Biochemist: The target is a bacterial methyltransferase, possibly just one domain, and the binder is a 66-residue minibinder.

Target: MKTSIVGGEFKNRSLVSPKTNEVRPLSSRVRKSLMDIVGSRVIECTLLDLFAGIGSVSIEFLSRGAKSVISVEKNPKIASFLKKNLENFNLLNRCTILNYSVEKFLLNCHDIKFDIIYMDPPFSYDLEKLLQIFSNFEGYHKKSMFILHHFFKYKPKEKLGYWKMLDSRTYSSNSITFYAPEDSIDD

Starting binder: MTIEFKLFGKSVKIEPFRRDDGDLSILVIVIDDGDDDEEDARRIFRWVSELLDVRDPSEFERLLRR

A model of the two together, with the target as the first chain:
Amino acid sequence: MKTSIVGGEFKNRSLVSPKTNEVRPLSSRVRKSLMDIVGSRVIECTLLDLFAGIGSVSIEFLSRGAKSVISVEKNPKIASFLKKNLENFNLLNRCTILNYSVEKFLLNCHDIKFDIIYMDPPFSYDLEKLLQIFSNFEGYHKKSMFILHHFFKYKPKEKLGYWKMLDSRTYSSNSITFYAPEDSIDD
Amino acid sequence: MTIEFKLFGKSVKIEPFRRDDGDLSILVIVIDDGDDDEEDARRIFRWVSELLDVRDPSEFERLLRR
């Protein structure tokens, strides 16, 4: 199955992917729904794409007007496909690839603030441990949004540190859960 | 072009990208994924955050020499 960009400047363009099962890009239907919910928040946003894979979400955001992306991908082979896709789309100047562990990034990099943080770990990942680490991550501001993709049977907590669940949507076996910081509530 | 150096005992590789307007962007950062002293890891990422803010090639060269 080909992975294609759903909307924006690069609508219908395909990504290059490895021939293996190492990469499971978000389906076009789920990615479309994600972007519909994100809405105008995409415009000029700074995105952190955790477990970026071949870049389907990173490029979807850039296609729809994101300002810049940091894409974190530990696997150097997969990161090379991400780089190739950015080259093919002429997006090298708007995305930085960080070939590094997501967990170590979250533990150690607190000085950069992101408008939107997207996290899509493999379903075999220890999500409870990962979210506990994320709950201490300070790379956000009061208007940031955290978006988690997970298996539909996993039930994320209503609160993750200072993040509070706003919504959760399920698409077959996939769920997308949205969080905002507690201090984002308009006073 | 790939630039490789050591920062707090860890190998760091960066690939800068020259924008059409002459400013600099950083395309790829690779950091050795070995066991870290937690304080050294924080120092590395403080440096990374400074690197990502650089647009002027002369500032980039100064940051590399630190």

Where is the site?

Structural biologist: It centres on the target strand from C95 to N99, with K83, L92 and N93 on one side and Y100 through I112 on the other. The binder lays its third strand alongside and its helix across the neighbouring surface. Every structure and outcome here is a computed prediction, not an assay result.

Biochemist: Each trial modifies the best design so far, the reference. Does S25E/L27F/I31V/L52R weaken predicted binding?

Structural biologist: No, it strengthens it greatly. On the binder's third strand, E25 hydrogen-bonds to target N93, which serine only grazed. F27 keeps leucine's contacts with K83 and L92 and also packs against C95 and I97, while V31 trades Y100 for N99. In the helix, R52 leaves T96 to hydrogen-bond with S68 and rest on I70. The backbone pairing shifts too, with binder V28 now bonded to I97, and binder E15 loses its salt bridge to K83. No substitution can be credited alone, and all four enter the reference.

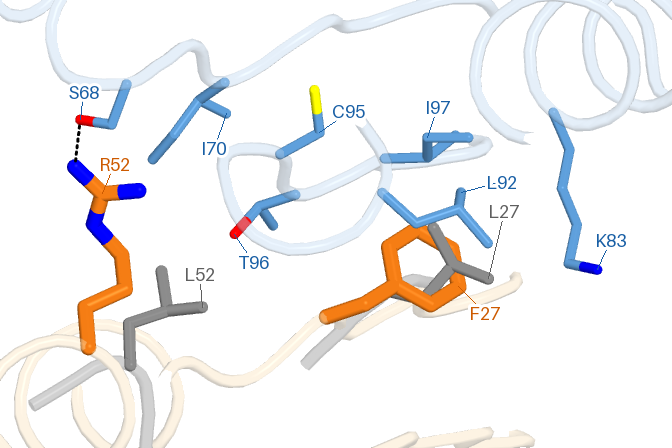
L27F and L52R near target K83, L92, I97, S68 and I70, with old side chains gray, new ones orange and target residues blue. The close-ups each come from a single predicted structure, whose polar contacts are dashed; some don't hold up in repeat predictions, and the text doesn't count them.

Biochemist: Is F27W/V28M/V30W/E38K a predicted upgrade or downgrade?

Structural biologist: A large downgrade, with no reliable bound structure. Binder V28 and V30 pair with the target strand, and V30 also touches L98 and Y100. Bulkier residues here and at 27 may crowd that pairing. The charge reversal at helix position 38, which barely reached N108, can't be judged separately.

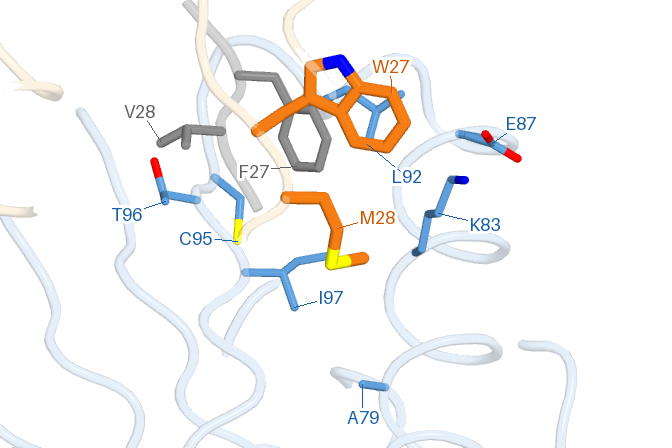
F27W and V28M near target K83, L92, T96 and I97.

Biochemist: How would binding shift with V48F?

Structural biologist: It would likely weaken sharply; the model cannot place the binder confidently. V48, in the helix, only brushes target T96, so no major contact is at stake. Perhaps the ring crowds the interface or the binder's own core.

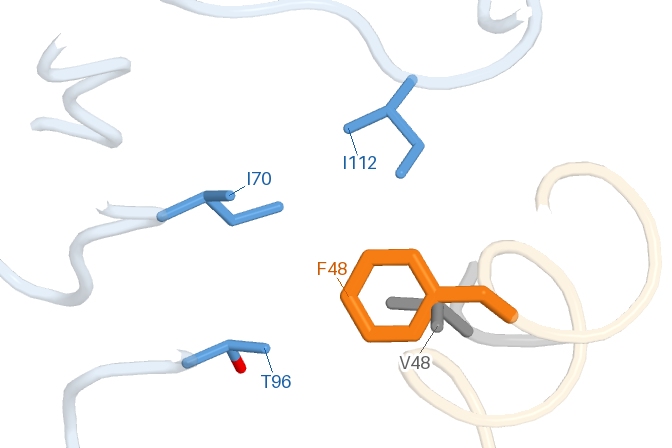
V48F near target I70, T96 and I112.

Biochemist: True or false: with F17H/E25Y/F45W/R46H, predicted binding falls below the reference.

Structural biologist: True, far below, with no dependable pose. Binder F17, on the second strand, covered target L92 and N93, and E25 bonded to N93. In the helix, F45 sat among L98, Y100, F105, N108 and C109, and R46 formed a salt bridge with D111. Any of these changes could be responsible.

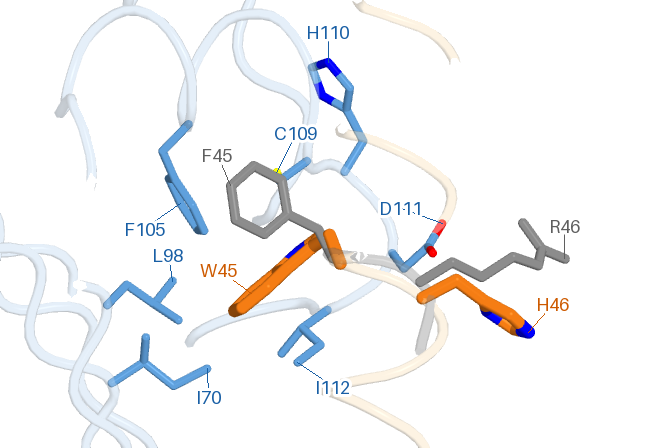
F45W and R46H near target L98, F105, C109 and D111.

Biochemist: Up, down or flat for E25S/V28I/D32P?

Structural biologist: Far down in the prediction, and the placement becomes uncertain. Binder D32, in the loop after the third strand, made a backbone hydrogen bond with target N99 and a salt bridge with K104. Proline has neither an amide hydrogen nor a charge. Serine may also forfeit the N93 bond, and V28I's effect is hidden among these.

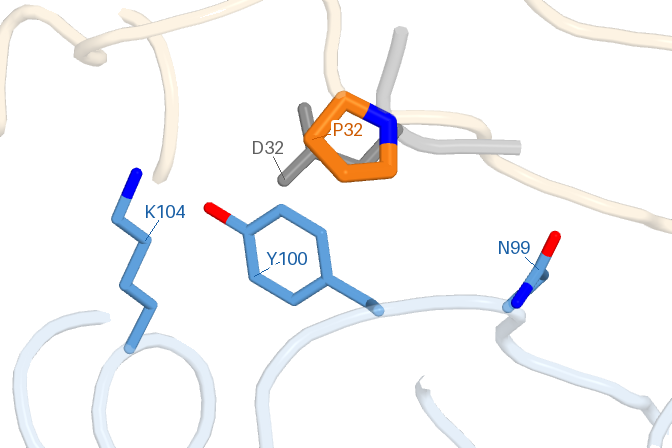
D32P near target N99, Y100 and K104.

Biochemist: Does F17Y/F27M/I29F/D32N make a weaker binder?

Structural biologist: Yes, a much weaker one is predicted, with no convincing complex. Methionine replaces the ring against target K83 and L92, and asparagine removes a charge facing K104. Residues 17 and 29, which touched L92 and I97 respectively, both grow. The causes can't be separated.

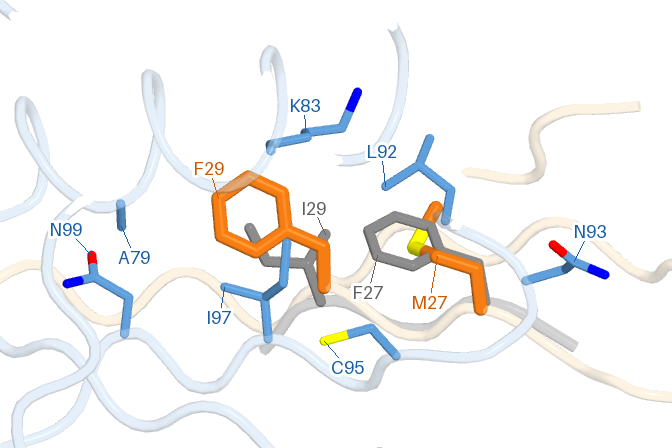
F27M and I29F near target K83, L92 and I97.

Biochemist: Is V28N an upgrade or a downgrade?

Structural biologist: A steep predicted downgrade, leaving no trustworthy pose. Valine packed against target T96 while its backbone paired with I97. Asparagine is polar and less suited to strands, so it plausibly undermines both.

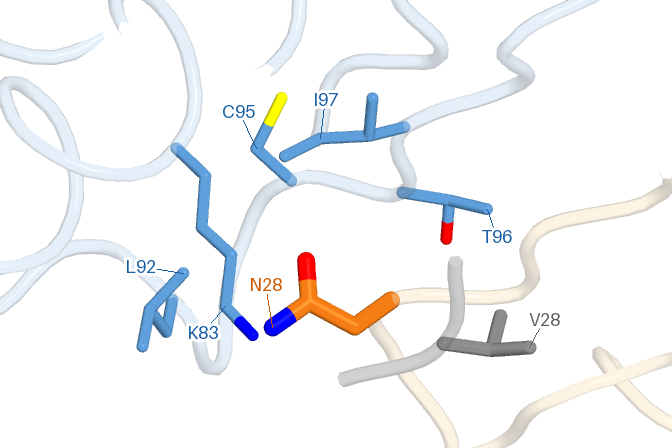
V28N near target C95, T96 and I97.

Biochemist: What would V31R/R42S/S49Y do to binding?

Structural biologist: Probably weaken it greatly, since no clear binding mode emerges. Binder V31 touched target N99. In the helix, R42 lay against N108 and H110, and S49 sat against D111 and I112, bonding to D111's backbone. Tyrosine may not fit there, though the other substitutions could matter as much.

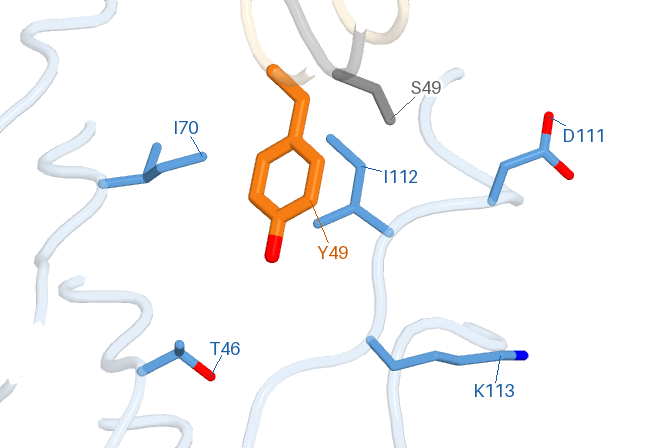
S49Y near target D111 and I112.

Biochemist: True or false: with V28I alone, the binder no longer binds as well.

Structural biologist: False; it is predicted to bind better, and becomes the reference. I28 keeps valine's contacts with target T96 and I97, while binder S49 loses its hydrogen bond to D111. The contacts don't explain the gain, though isoleucine preserves strand-friendly branching and adds nonpolar surface. The earlier setback with V28I therefore probably involved E25S or D32P.

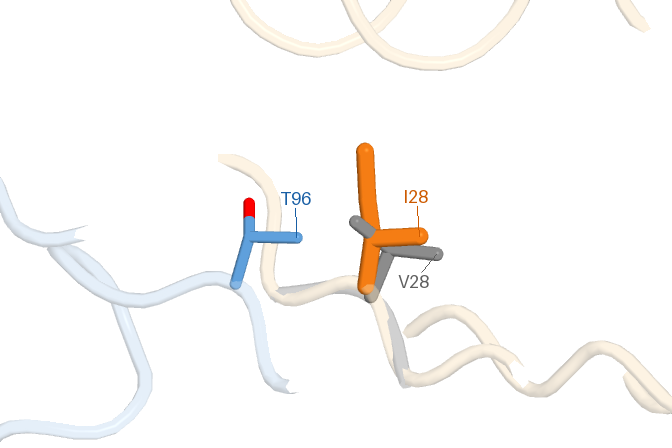
V28I beside target T96.

Biochemist: Up, down or flat for D36P?

Structural biologist: Predicted binding goes far down, without a settled pose. Binder D36, in the loop before the helix, formed a salt bridge with target K104. Proline removes the charge and restricts the backbone; either could hurt.

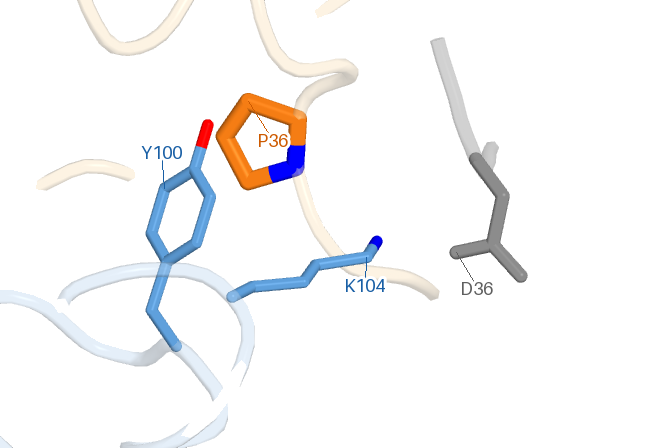
D36P, overlaid on the reference pose, near target Y100 and K104.

Biochemist: Does D36T weaken binding?

Structural biologist: Yes, severely in the model, which again finds no reliable placement. Threonine lacks proline's ring but is also uncharged, suggesting that the salt bridge to target K104 is what both variants miss.

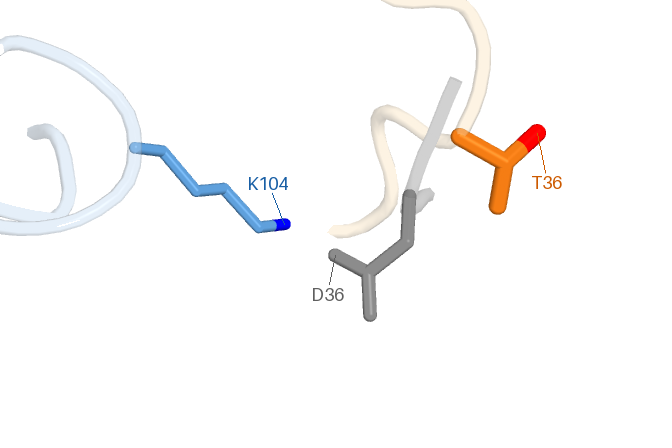
D36T beside target K104.

Biochemist: Upgrade or downgrade for R46L?

Structural biologist: A large predicted downgrade, with the complex left uncertain. Binder R46 both packed against target D111 and paired with its charge. Leucine offers only packing, so this spot seems to need the positive charge.

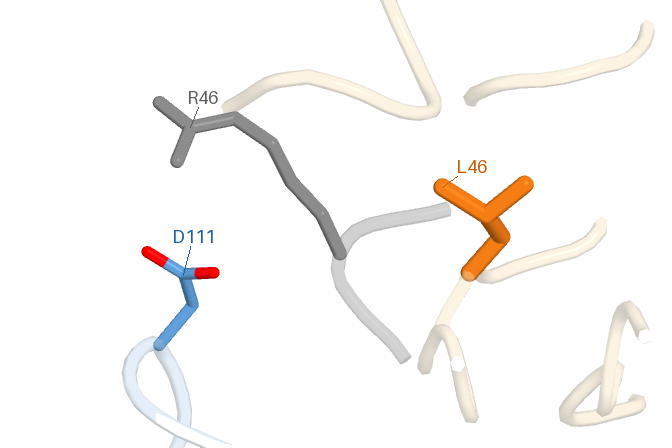
R46L, overlaid on the reference pose, beside target D111.

Biochemist: How would binding shift with K13R/F27Y/I28L/R46E?

Structural biologist: It would likely drop steeply, and no pose is credible. Glutamate at 46 would face the like charge of target D111. Tyrosine brings a hydroxyl toward L92 and I97, and leucine changes the branching against T96. K13, on the second strand, had no steady contact. Repulsion is a plausible cause, but isn't isolated.

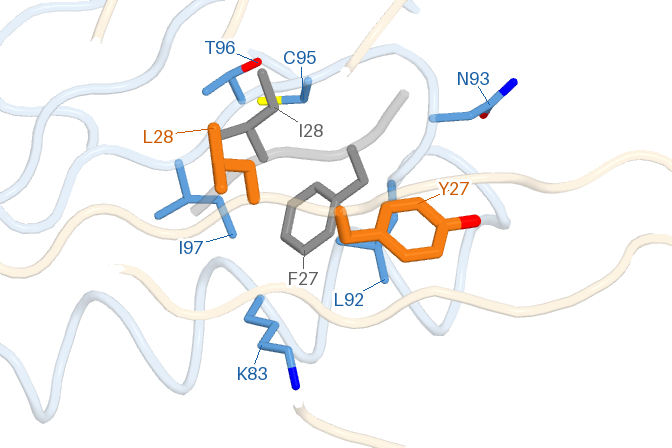
F27Y and I28L near target K83, L92, T96 and I97.

Biochemist: True or false: E15Y/I26V/D32Q lowers predicted binding.

Structural biologist: True, by a lot. Binder Q32 keeps the contacts with target N99 and Y100 and bonds to S101's backbone, but loses the K104 salt bridge. Y15, on the second strand, now touches K83, while F27 no longer does. V26 loses isoleucine's slight contact with N93 and C95, and packing at N93 and N108 thins. The missing charge may contribute.

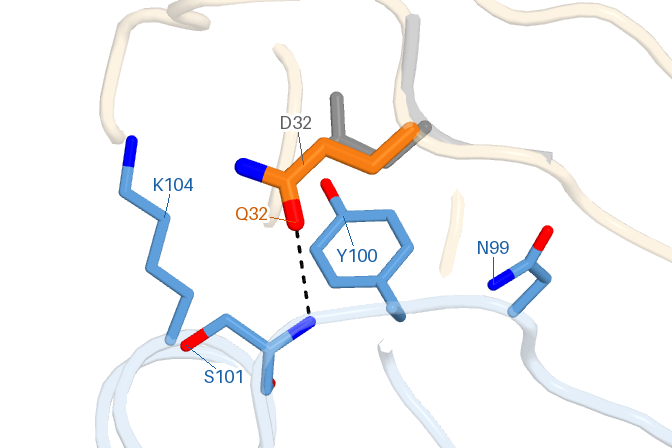
D32Q near target N99, Y100, S101 and K104.

Biochemist: Up, down or flat for E38D/I44M/S49A?

Structural biologist: About flat in the prediction, so the reference stays. All three lie in the helix. D38 adds a hydrogen bond to target N108, M44 skims Y100 as isoleucine did, and A49 packs against D111 and I112 like serine. Binder A41 and R42 also gain contacts, without a net benefit.

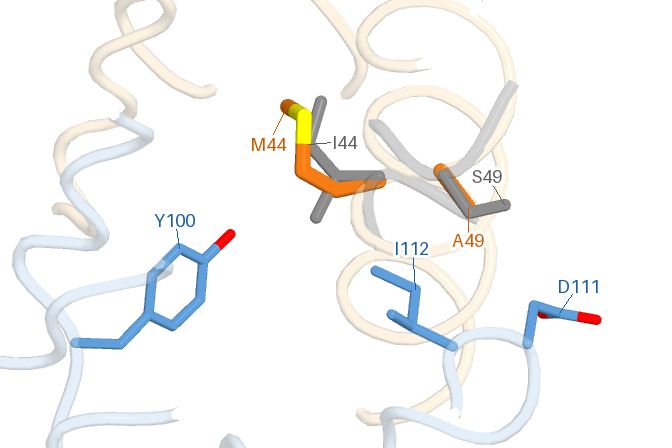
S49A and I44M near target Y100, D111 and I112.

Biochemist: Does E15R/I29L/R55T make a weaker binder?

Structural biologist: No, a stronger one is predicted, and all three are kept. Binder E15 only grazed target L92, whereas R15 forms a salt bridge with E87. L29 still packs against I97. T55, in the loop after the helix, makes no steady contact but removes a positive charge near target K67. Better charge matching is a reasonable explanation, though no substitution is tested alone.

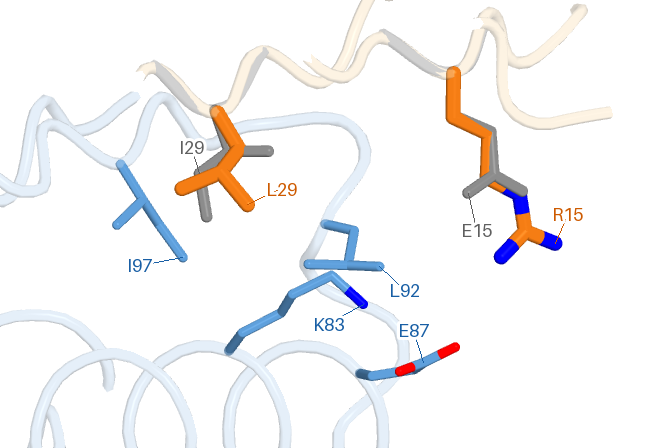
I29L and E15R near target K83, E87, L92 and I97.

Biochemist: Which design is best overall?

Structural biologist: That last one, with a confidently modelled interface and far better predicted binding than the start.

Final binder: MTIEFKLFGKSVKIRPFRRDDGDLEIFILVVDDGDDDEEDARRIFRWVSELRDVTDPSEFERLLRR

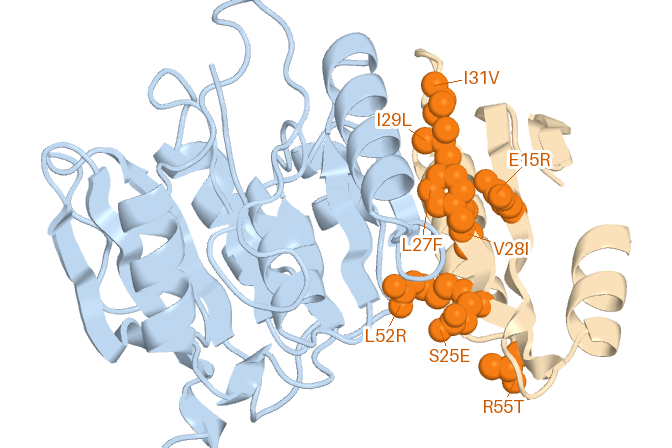
The final complex, with the target pale blue, the binder pale orange and side chains changed from the start as orange spheres.

Biochemist: What does this target want from a binder?

Structural biologist: The predictions favor a strand paired with target I97 and N99 through binder positions 28, 30 and 32. At 28, isoleucine does better than valine, and asparagine far worse. The best design has phenylalanines at 17 and 27 over L92, and at 45 against L98, Y100 and F105, though none is tested singly.

Around that core, they favor matched charges. The evidence is clearest for aspartate at 36 facing K104 and arginine at 46 facing D111. Grouped substitutions also support aspartate at 32 for K104 and arginine at 15 for E87, along with hydrogen bonds from E25 to N93 and R52 to S68. They argue against removing those salt bridges or putting phenylalanine at 48, and, less certainly, against large aromatics at 30 and 49 or proline at 32.